Designing a minibinder for thioredoxin-dependent peroxiredoxin

The target is thioredoxin-dependent peroxiredoxin: MTAETDSNTLSAGMPAPDFTLPTGDGRRITLSDLSGKPAVVYFYPKDDTGGCTRQASEFSAALPEFEALGVAVVGISPDTEESHAKFARKHGLTVALLADPDREAIEAYGVWAQKSMYGKTYIGVDRSTFLIGADGRLVRIWRKVKVPGHVAEVLEAARAL

The starting binder is: GPLSPAELKKRLREIENEFLKQMAELEDKIEEIEEEAERSGNFDEEAERQTYDRMFALNEKMRQRMLAVVLAQ

A model of the two together, with the target as the first chain:
């Protein structure tokens, strides 16, 4: 599903689309290998921009709390592995960042979006977060995410699992 | 020679990805304007409108470049 059609809308209860994507540090992560544990999968438009840096930094700072709950956290953008490695090194990020330059996961999750304002359109990655249960099904979806307060909200939702 | 369907799809995706950096930077400007409005009550409507206009122009440039690739097949 491309962002231009917007016909593949995920909702709670549906299986989370699987993916296998590389990190900047040479690992490959497959979502279905995390089965048996809850996961947070978040999507952001571009490494080393203001909002994306804040979001990744806040997830990294909260990572020990997610780990204490047994919840995996990964971030996905269309940037390359090399870009993710530089981004993580520059800002001291510990959250796993997955490279999706072919937009396989981005499109499967429906976050490559045609957006509208003032009767005109542009495209981009819709900042979104998906909370996935241990059974691999979507529990909660945040769309059009505003970064302030968001990571704390996701952590509270993960505690309620 | 002409691209296969899979190669064409990949090429169009690469073009879209090239525009993402500029688009994301403009979206950051929108967020900054909105955050300032929340913080101070000062909403710079003209700056927001101009920033969206740049995003629309960028999107149109991207679409024209993609169209050129399609028509070259």
């Amino acid at each position: 599903m491309t962002a231009e059609t917007d016909s593949n809308t995920l909702s709670a209860g549906m299986p989370a689309p699987d993916f296998t994507l590389p990190t900047g540090d040479g690992r490959r992560i497959t979502l279905s290998d995390l089965s048996g544990k809850p996961a947070v999968v978040y999507f952001y438009p571009k490494d080393d921009t203001g909002g994306c840096t804040r979001q990744a930094s806040e997830f990294s700072a909260a990572l020990p709390e997610f780990e204490a709950l047994g919840v995996a956290v990964v971030g996905i953008s269309p940037d390359t592995e090399e870009s993710h490695a530089k981004f993580a090194r520059k800002h001291g990020l510990t959250v796993a960042l997955l490279a999706d330059p072919d937009r396989e996961a981005i499109e499967a999750y429906g976050v490559w979006a045609q957006k509208s304002m003032y009767g005109k359109t542009y495209i981009g990655v819709d900042r979104s977060t998906f909370l996935i249960g241990a059974d691999g099904r979507l529990v909660r979806i945040w769309r059009k995410v505003k970064v302030p307060g968001h990571v704390a909200e996701v952590l509270e939702a993960a505690r309620a699992l | 020679g002409p691209l296969s369907p899979a190669e064409l799809k990949k090429r169009l995706r690469e073009i879209e990805n090239e525009f993402l950096k500029q688009m994301a930077e403009l979206e950051d400007k929108i967020e900054e304007i909105e955050e300032e409005a929340e913080r101070s009550g000062n909403f710079d409507e003209e700056a927001e409108r101009q920033t969206y206009d740049r995003m629309f122009a960028l999107n149109e440039k991207m679409r024209q470049r993609m169209l050129a690739v399609v028509l070259a097949q």

All structures and binding effects described here are computed predictions, not measurements.

How should the F56G variant rank against the running best, for now the starting binder? Prediction: level with it. In the binder's second helix, F56 rests against target M117, K120, T121 and Y122, whereas glycine only grazes K120 and T121. Other contacts shift, with binder N59 gaining target T121 and binder E27 losing target Y122. Such adjustments may offset the missing ring, though the contacts do not fully explain the tolerance. F56 stays.

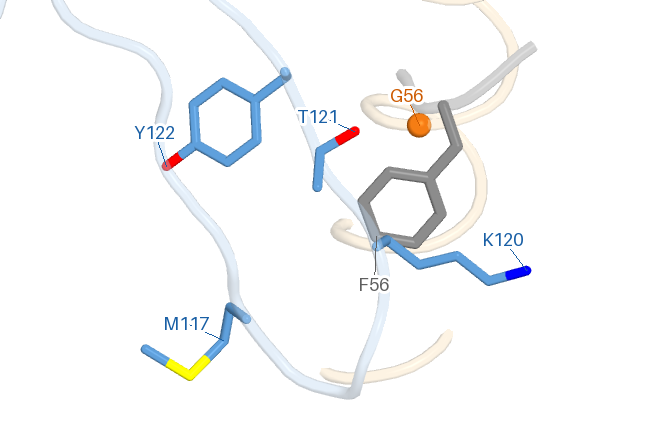
F56G beside target M117, K120, T121 and Y122, with the old side chain in gray, the new residue in orange and target residues in blue. Here and below, any dashes link polar atoms that lie close in one sampled model; only those that persist from model to model count as bonds in the text.

Does the binder bind better with F56L? Prediction: no, worse. Leucine keeps a hydrophobic side chain where the ring meets the target's strands, but the variant cannot be placed reliably on the target, so its contacts are unknown. Since glycine is tolerated here, lost bulk alone is an unlikely explanation. The mutation is dropped.

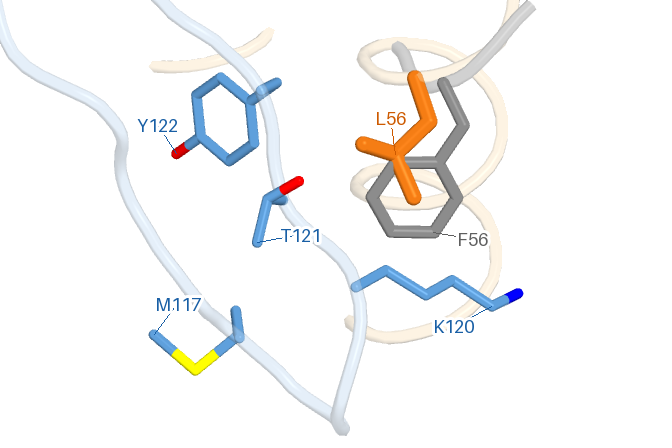
F56L with target M117, K120, T121 and Y122.

Is D28T likely to hurt the interaction? Prediction: no, it probably stays the same. D28, in the binder's first helix, lies against target T49 and hydrogen-bonds to the backbone of target G50. Threonine gives up both contacts and just brushes target G51, which suggests that they add little net benefit. The running best is unchanged.

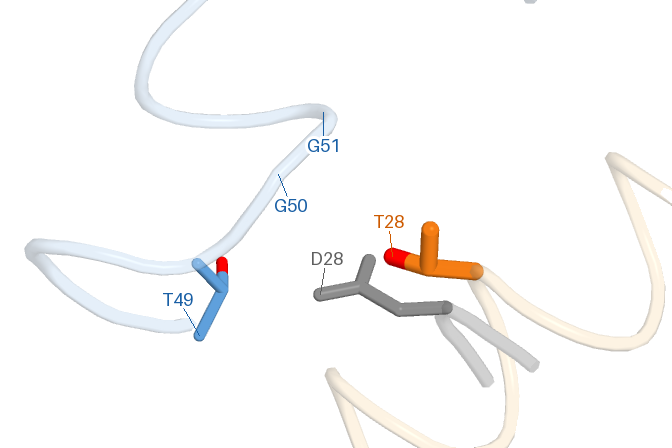
D28T near target T49, G50 and G51.

Is E48H likely to make the binder stickier? Prediction: yes, much stickier. E48, in the binder's second helix, hydrogen-bonds to Y118 in a target loop. Histidine keeps that bond and also presses against the tyrosine, and a ring that can do both plausibly suits an aromatic partner better than a carboxylate does. Elsewhere, binder A24 trades target K46 for T49, binder E34 and Y52 reach target M1 and A3 respectively, and binder E27 loses target Y122. The E48H variant becomes the running best.

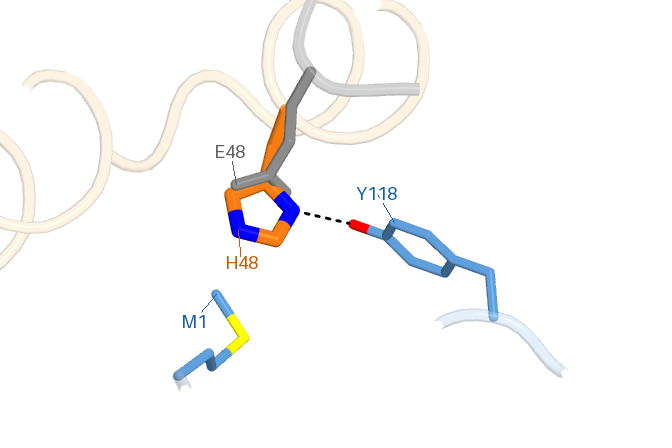
E48H with target M1 and Y118.

Does E35F help, hurt or make no difference? Prediction: it hurts. E35, in the binder's first helix, hardly reaches target P148, while phenylalanine settles against it. Binder E31 also gains a salt bridge to target R127, but binder A24 loses target P45 and binder E34 loses target M1. Accommodating the ring may disturb the fit elsewhere by more than the new contacts repay. E35 stays.

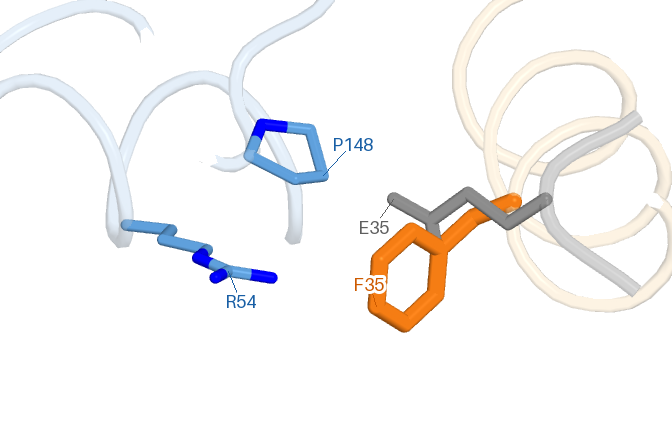
E35F near target R54 and P148.

What is the expected binding outcome of Y52W? Prediction: greatly diminished binding. In the binder's second helix, Y52 contacts target A3, M117, Y118 and Y122. Tryptophan retains all but A3, and binder D53 gains a salt bridge to target K120. Farther away, however, binder R13 swaps backbone partners and nears the like charge of target R103, binder E16 loses target W112, and binder N17 loses its bond to target P101. The larger ring appears to shift the whole binder, so tyrosine is retained.

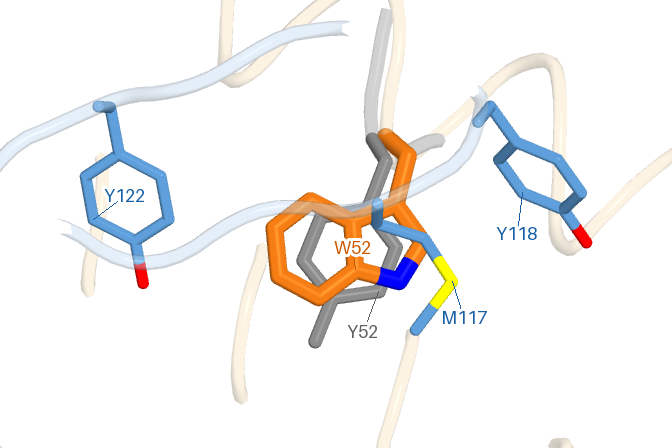
Y52W with target M117, Y118 and Y122, the old binder laid onto the new pose.

Where should the F43E variant rank against the running best? Prediction: below it. F43 sits in a binder loop and only skims target M1 and Y118, and glutamate finds no lasting partner. Although binder E31 gains a salt bridge to target R127, binder A24, E34 and Y52 lose target P45, M1 and A3 respectively. The phenylalanine may help position the helices despite its slight direct contact, and it is kept.

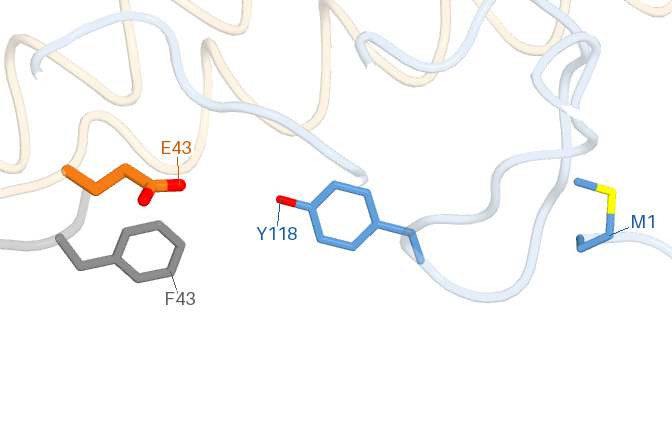
F43E near target M1 and Y118.

Does the binder bind better with K21R? Prediction: yes, better. K21, in the binder's first helix, lies along target K46 and hydrogen-bonds to the backbone of target D48. Arginine keeps both contacts and adds a bond to the backbone of target D47. Its broad guanidinium group can donate hydrogen bonds in several directions, which seems to outweigh its closeness to the positive charge of target K46. K21R joins E48H in the running best.

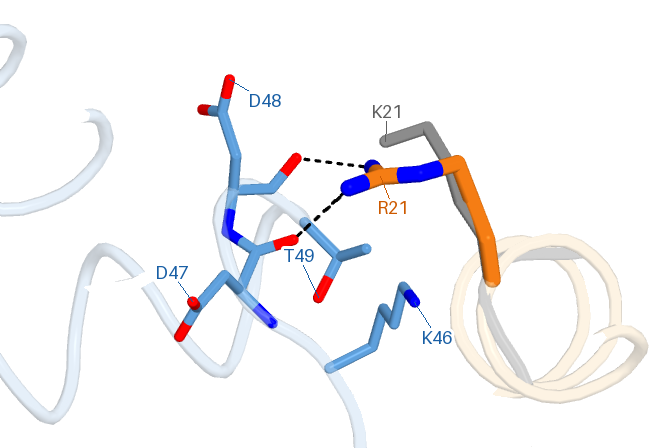
K21R beside target K46, D47, D48 and T49.

Would R13Y be likely to hurt the interaction? Prediction: yes, severely. In the binder's first helix, R13 rests on target D102 and R103, whereas tyrosine makes only glancing contact with target P101. Binder N17 also loses its hydrogen bond to target R103, and binder M62 parts from target I123. A stiff, neutral ring is probably a poor substitute for a flexible, positive side chain beside the target's aspartate. R13 stays.

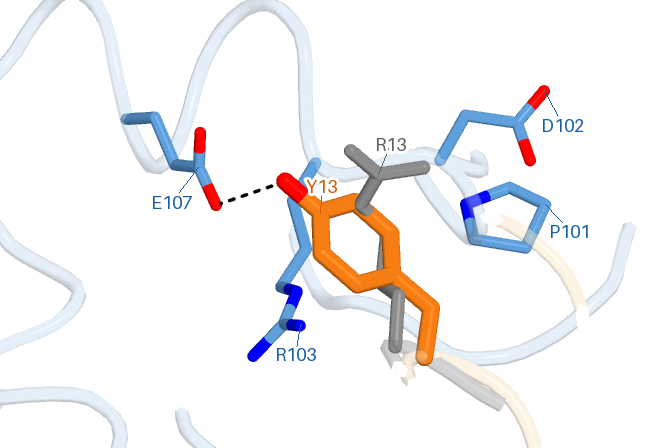
R13Y with target P101, D102, R103 and E107.

Is R49P likely to make the binder stickier? Prediction: no, far less sticky. R49, in the binder's second helix, leans on target Y118. The proline variant has no dependable bound structure, so there are no new contacts to compare. Proline lacks the backbone hydrogen needed for helical hydrogen bonding and may distort this stretch of the binder. The mutation is discarded.

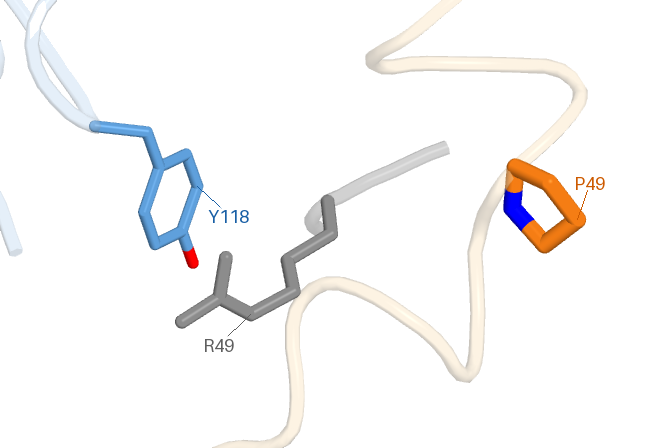
R49P near target Y118, the variant laid onto the earlier design's pose.

Is L20A helpful, harmful or neutral? Prediction: very harmful. L20, in the binder's first helix, fits against target P78 and W112. Alanine reaches neither and merely grazes target K46. Binder N17 also loses its bonds to target P101 and R103, and binder M62 loses target I123. Leucine probably acts as a hydrophobic anchor that holds other contacts in register, and it remains in place.

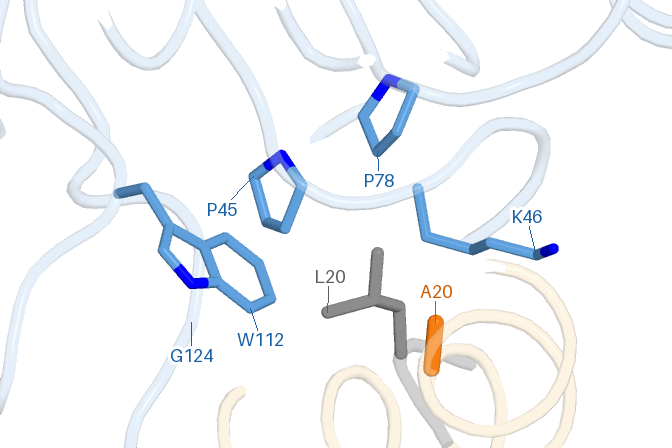
L20A among target P45, K46, P78, W112 and G124.

What binding outcome is expected from E31D? Prediction: probably improved binding. E31, in the binder's first helix, has only marginal contact with target K146, V147 and P148. Aspartate forms a salt bridge with that lysine. The charge is the same, so the benefit likely comes from geometry, with the shorter, less flexible side chain holding its carboxylate in a better place. E31D is carried forward with K21R and E48H.

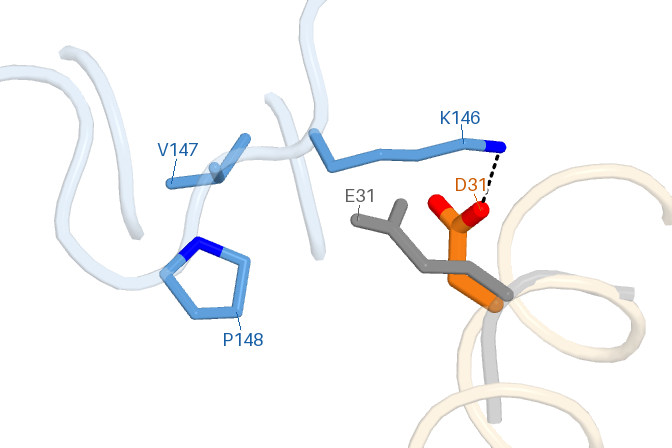
E31D beside target K146, V147 and P148.

How should the N17Q variant rank against the running best? Prediction: below it. From the binder's first helix, N17 hydrogen-bonds to target R103 and the backbone of target P101. The longer glutamine bonds instead to target K46 and the backbone of target P78. Binder K9 gains a salt bridge to target D102, but binder R13 loses target R103 and binder R21 loses its bonds to the backbone of target D47 and D48. The extra reach seems to unsettle a well-matched polar network, so N17 stays.

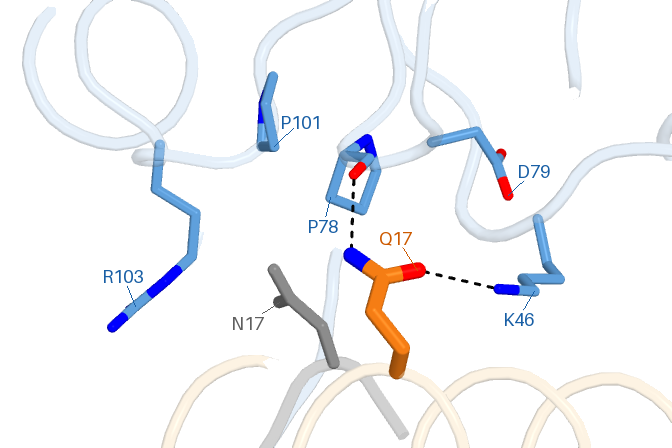
N17Q with target K46, P78, D79, P101 and R103.

Does the binder bind better with D31L? Prediction: no, worse. Leucine at this first-helix position lies against target K146 and P148 but cannot form the aspartate's salt bridge. Binder R13 also loses its bond to the backbone of target D102. Taken with the glutamate comparison, this suggests that a well-placed negative charge is worth more here than nonpolar contact. D31 is kept.

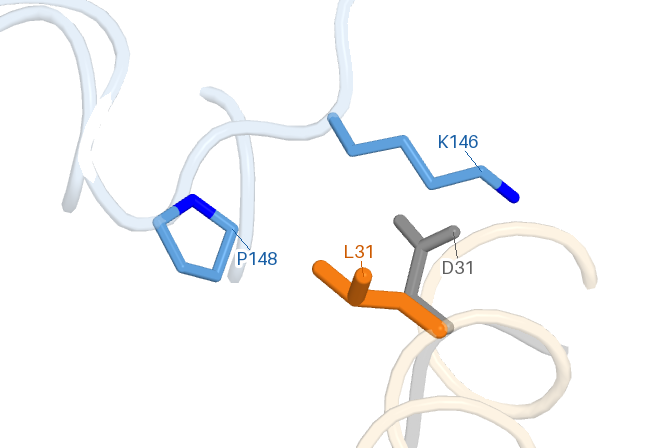
D31L beside target K146 and P148.

Is R49I likely to hurt the interaction? Prediction: no, it probably stays the same. Isoleucine in the binder's second helix rests against target Y118 just as arginine does. The positive charge therefore looks dispensable, consistent with proline's predicted penalty arising from the backbone. With no clear gain, the running best keeps R49.

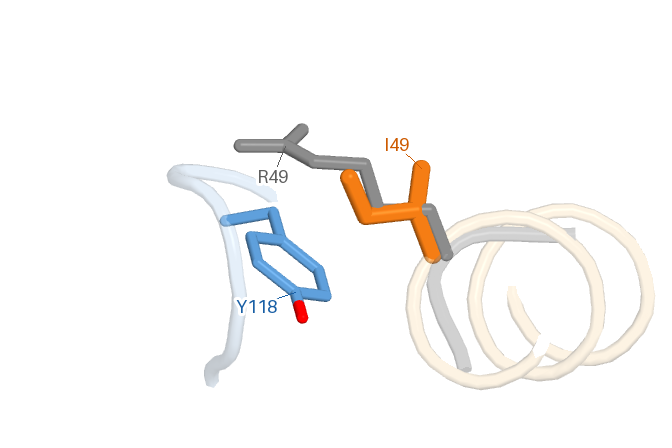
R49I next to target Y118.

Is R13E likely to make the binder stickier? Prediction: no, likely less sticky. In the running best, binder R13 contacts target D102 and R103, forming both a salt bridge and a backbone hydrogen bond with D102. Glutamate instead puts a negative charge near that aspartate. Binder E16 loses target W112, and binder N17 exchanges its bonds to target P101 and R103 for one to target K46. Repulsion probably contributes, though the tyrosine variant suggests that losing arginine's contacts is costly in itself. R13 stays.

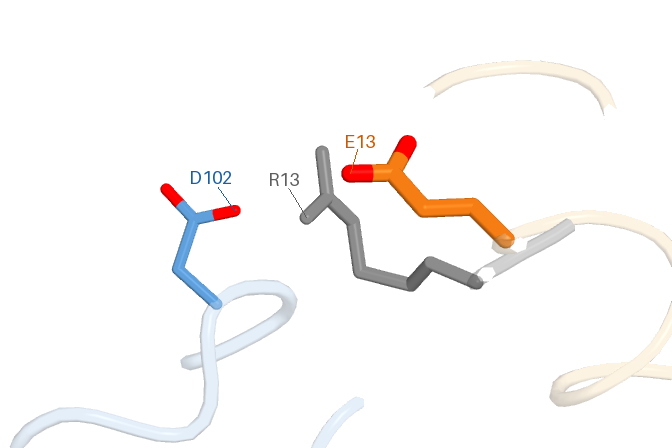
R13E near target D102, the old binder laid onto the new pose.

Does E45W help, hurt or leave binding unchanged? Prediction: it is neutral. E45, in the binder's second helix, scarcely reaches target Y118, and the much larger tryptophan does no more. This position seems too peripheral for the added bulk to matter, and the mutation is not adopted.

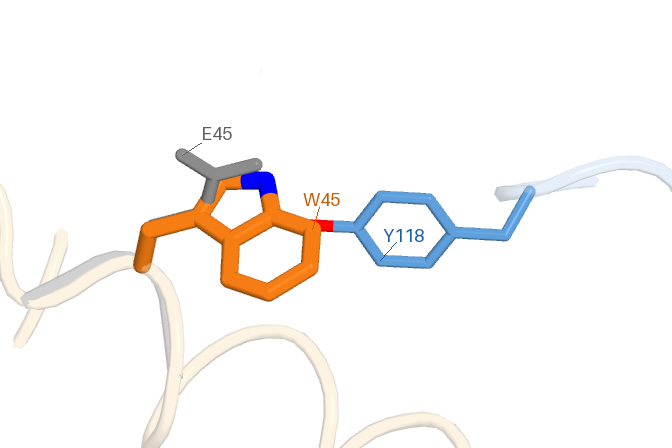
E45W near target Y118.

The best design overall carries K21R, E31D and E48H. It has a confidently modelled interface and is predicted to bind far better than the starting binder.

Its sequence is: GPLSPAELKKRLREIENEFLRQMAELEDKIDEIEEEAERSGNFDEEAHRQTYDRMFALNEKMRQRMLAVVLAQ

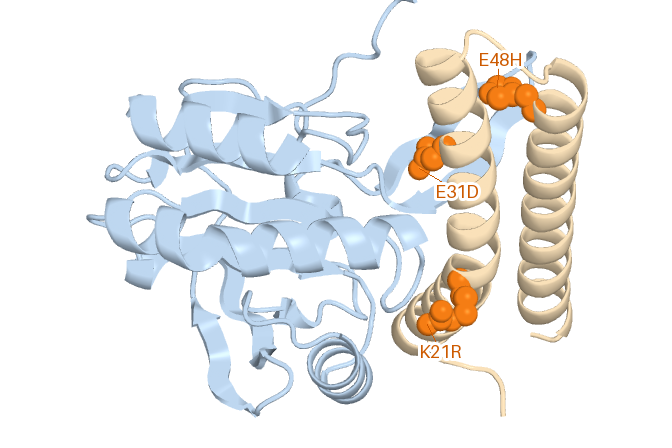
The whole final complex, with the target in pale blue, the binder in pale orange and the side chains changed by K21R, E31D and E48H as orange spheres.

Along the binder's first helix, the predictions favor a hydrophobic anchor flanked by polar side chains of the proper charge and length. Binder L20 supplies the anchor against target P78 and W112. On one side, a positive R13 pairs with target D102, and a short amide at binder position 17 bonds to target P101 and R103. On the other, arginine at binder position 21 engages the backbone of target D47 and D48, and aspartate at 31 pairs with target K146. Binder E16, E27 and E34 add modelled salt bridges, though no variant tests them.

Along the second helix, the predictions favor moderately sized rings around target M117, Y118 and Y122: histidine at binder position 48, which both bonds to and lies against Y118, and tyrosine at 52. The binder tolerates threonine at 28, tryptophan at 45 and isoleucine at 49, while position 56 accepts glycine but not leucine, for reasons that remain unclear.

The predictions weigh most heavily against shrinking binder L20 to alanine, enlarging Y52 to tryptophan, placing proline at 49 or replacing R13 with tyrosine. They also disfavor glutamate at binder positions 13 and 43, glutamine at 17, leucine at 31 and phenylalanine at 35. On this target, a new local contact can come with losses far along the binder, so each mutation is best judged across the whole interface.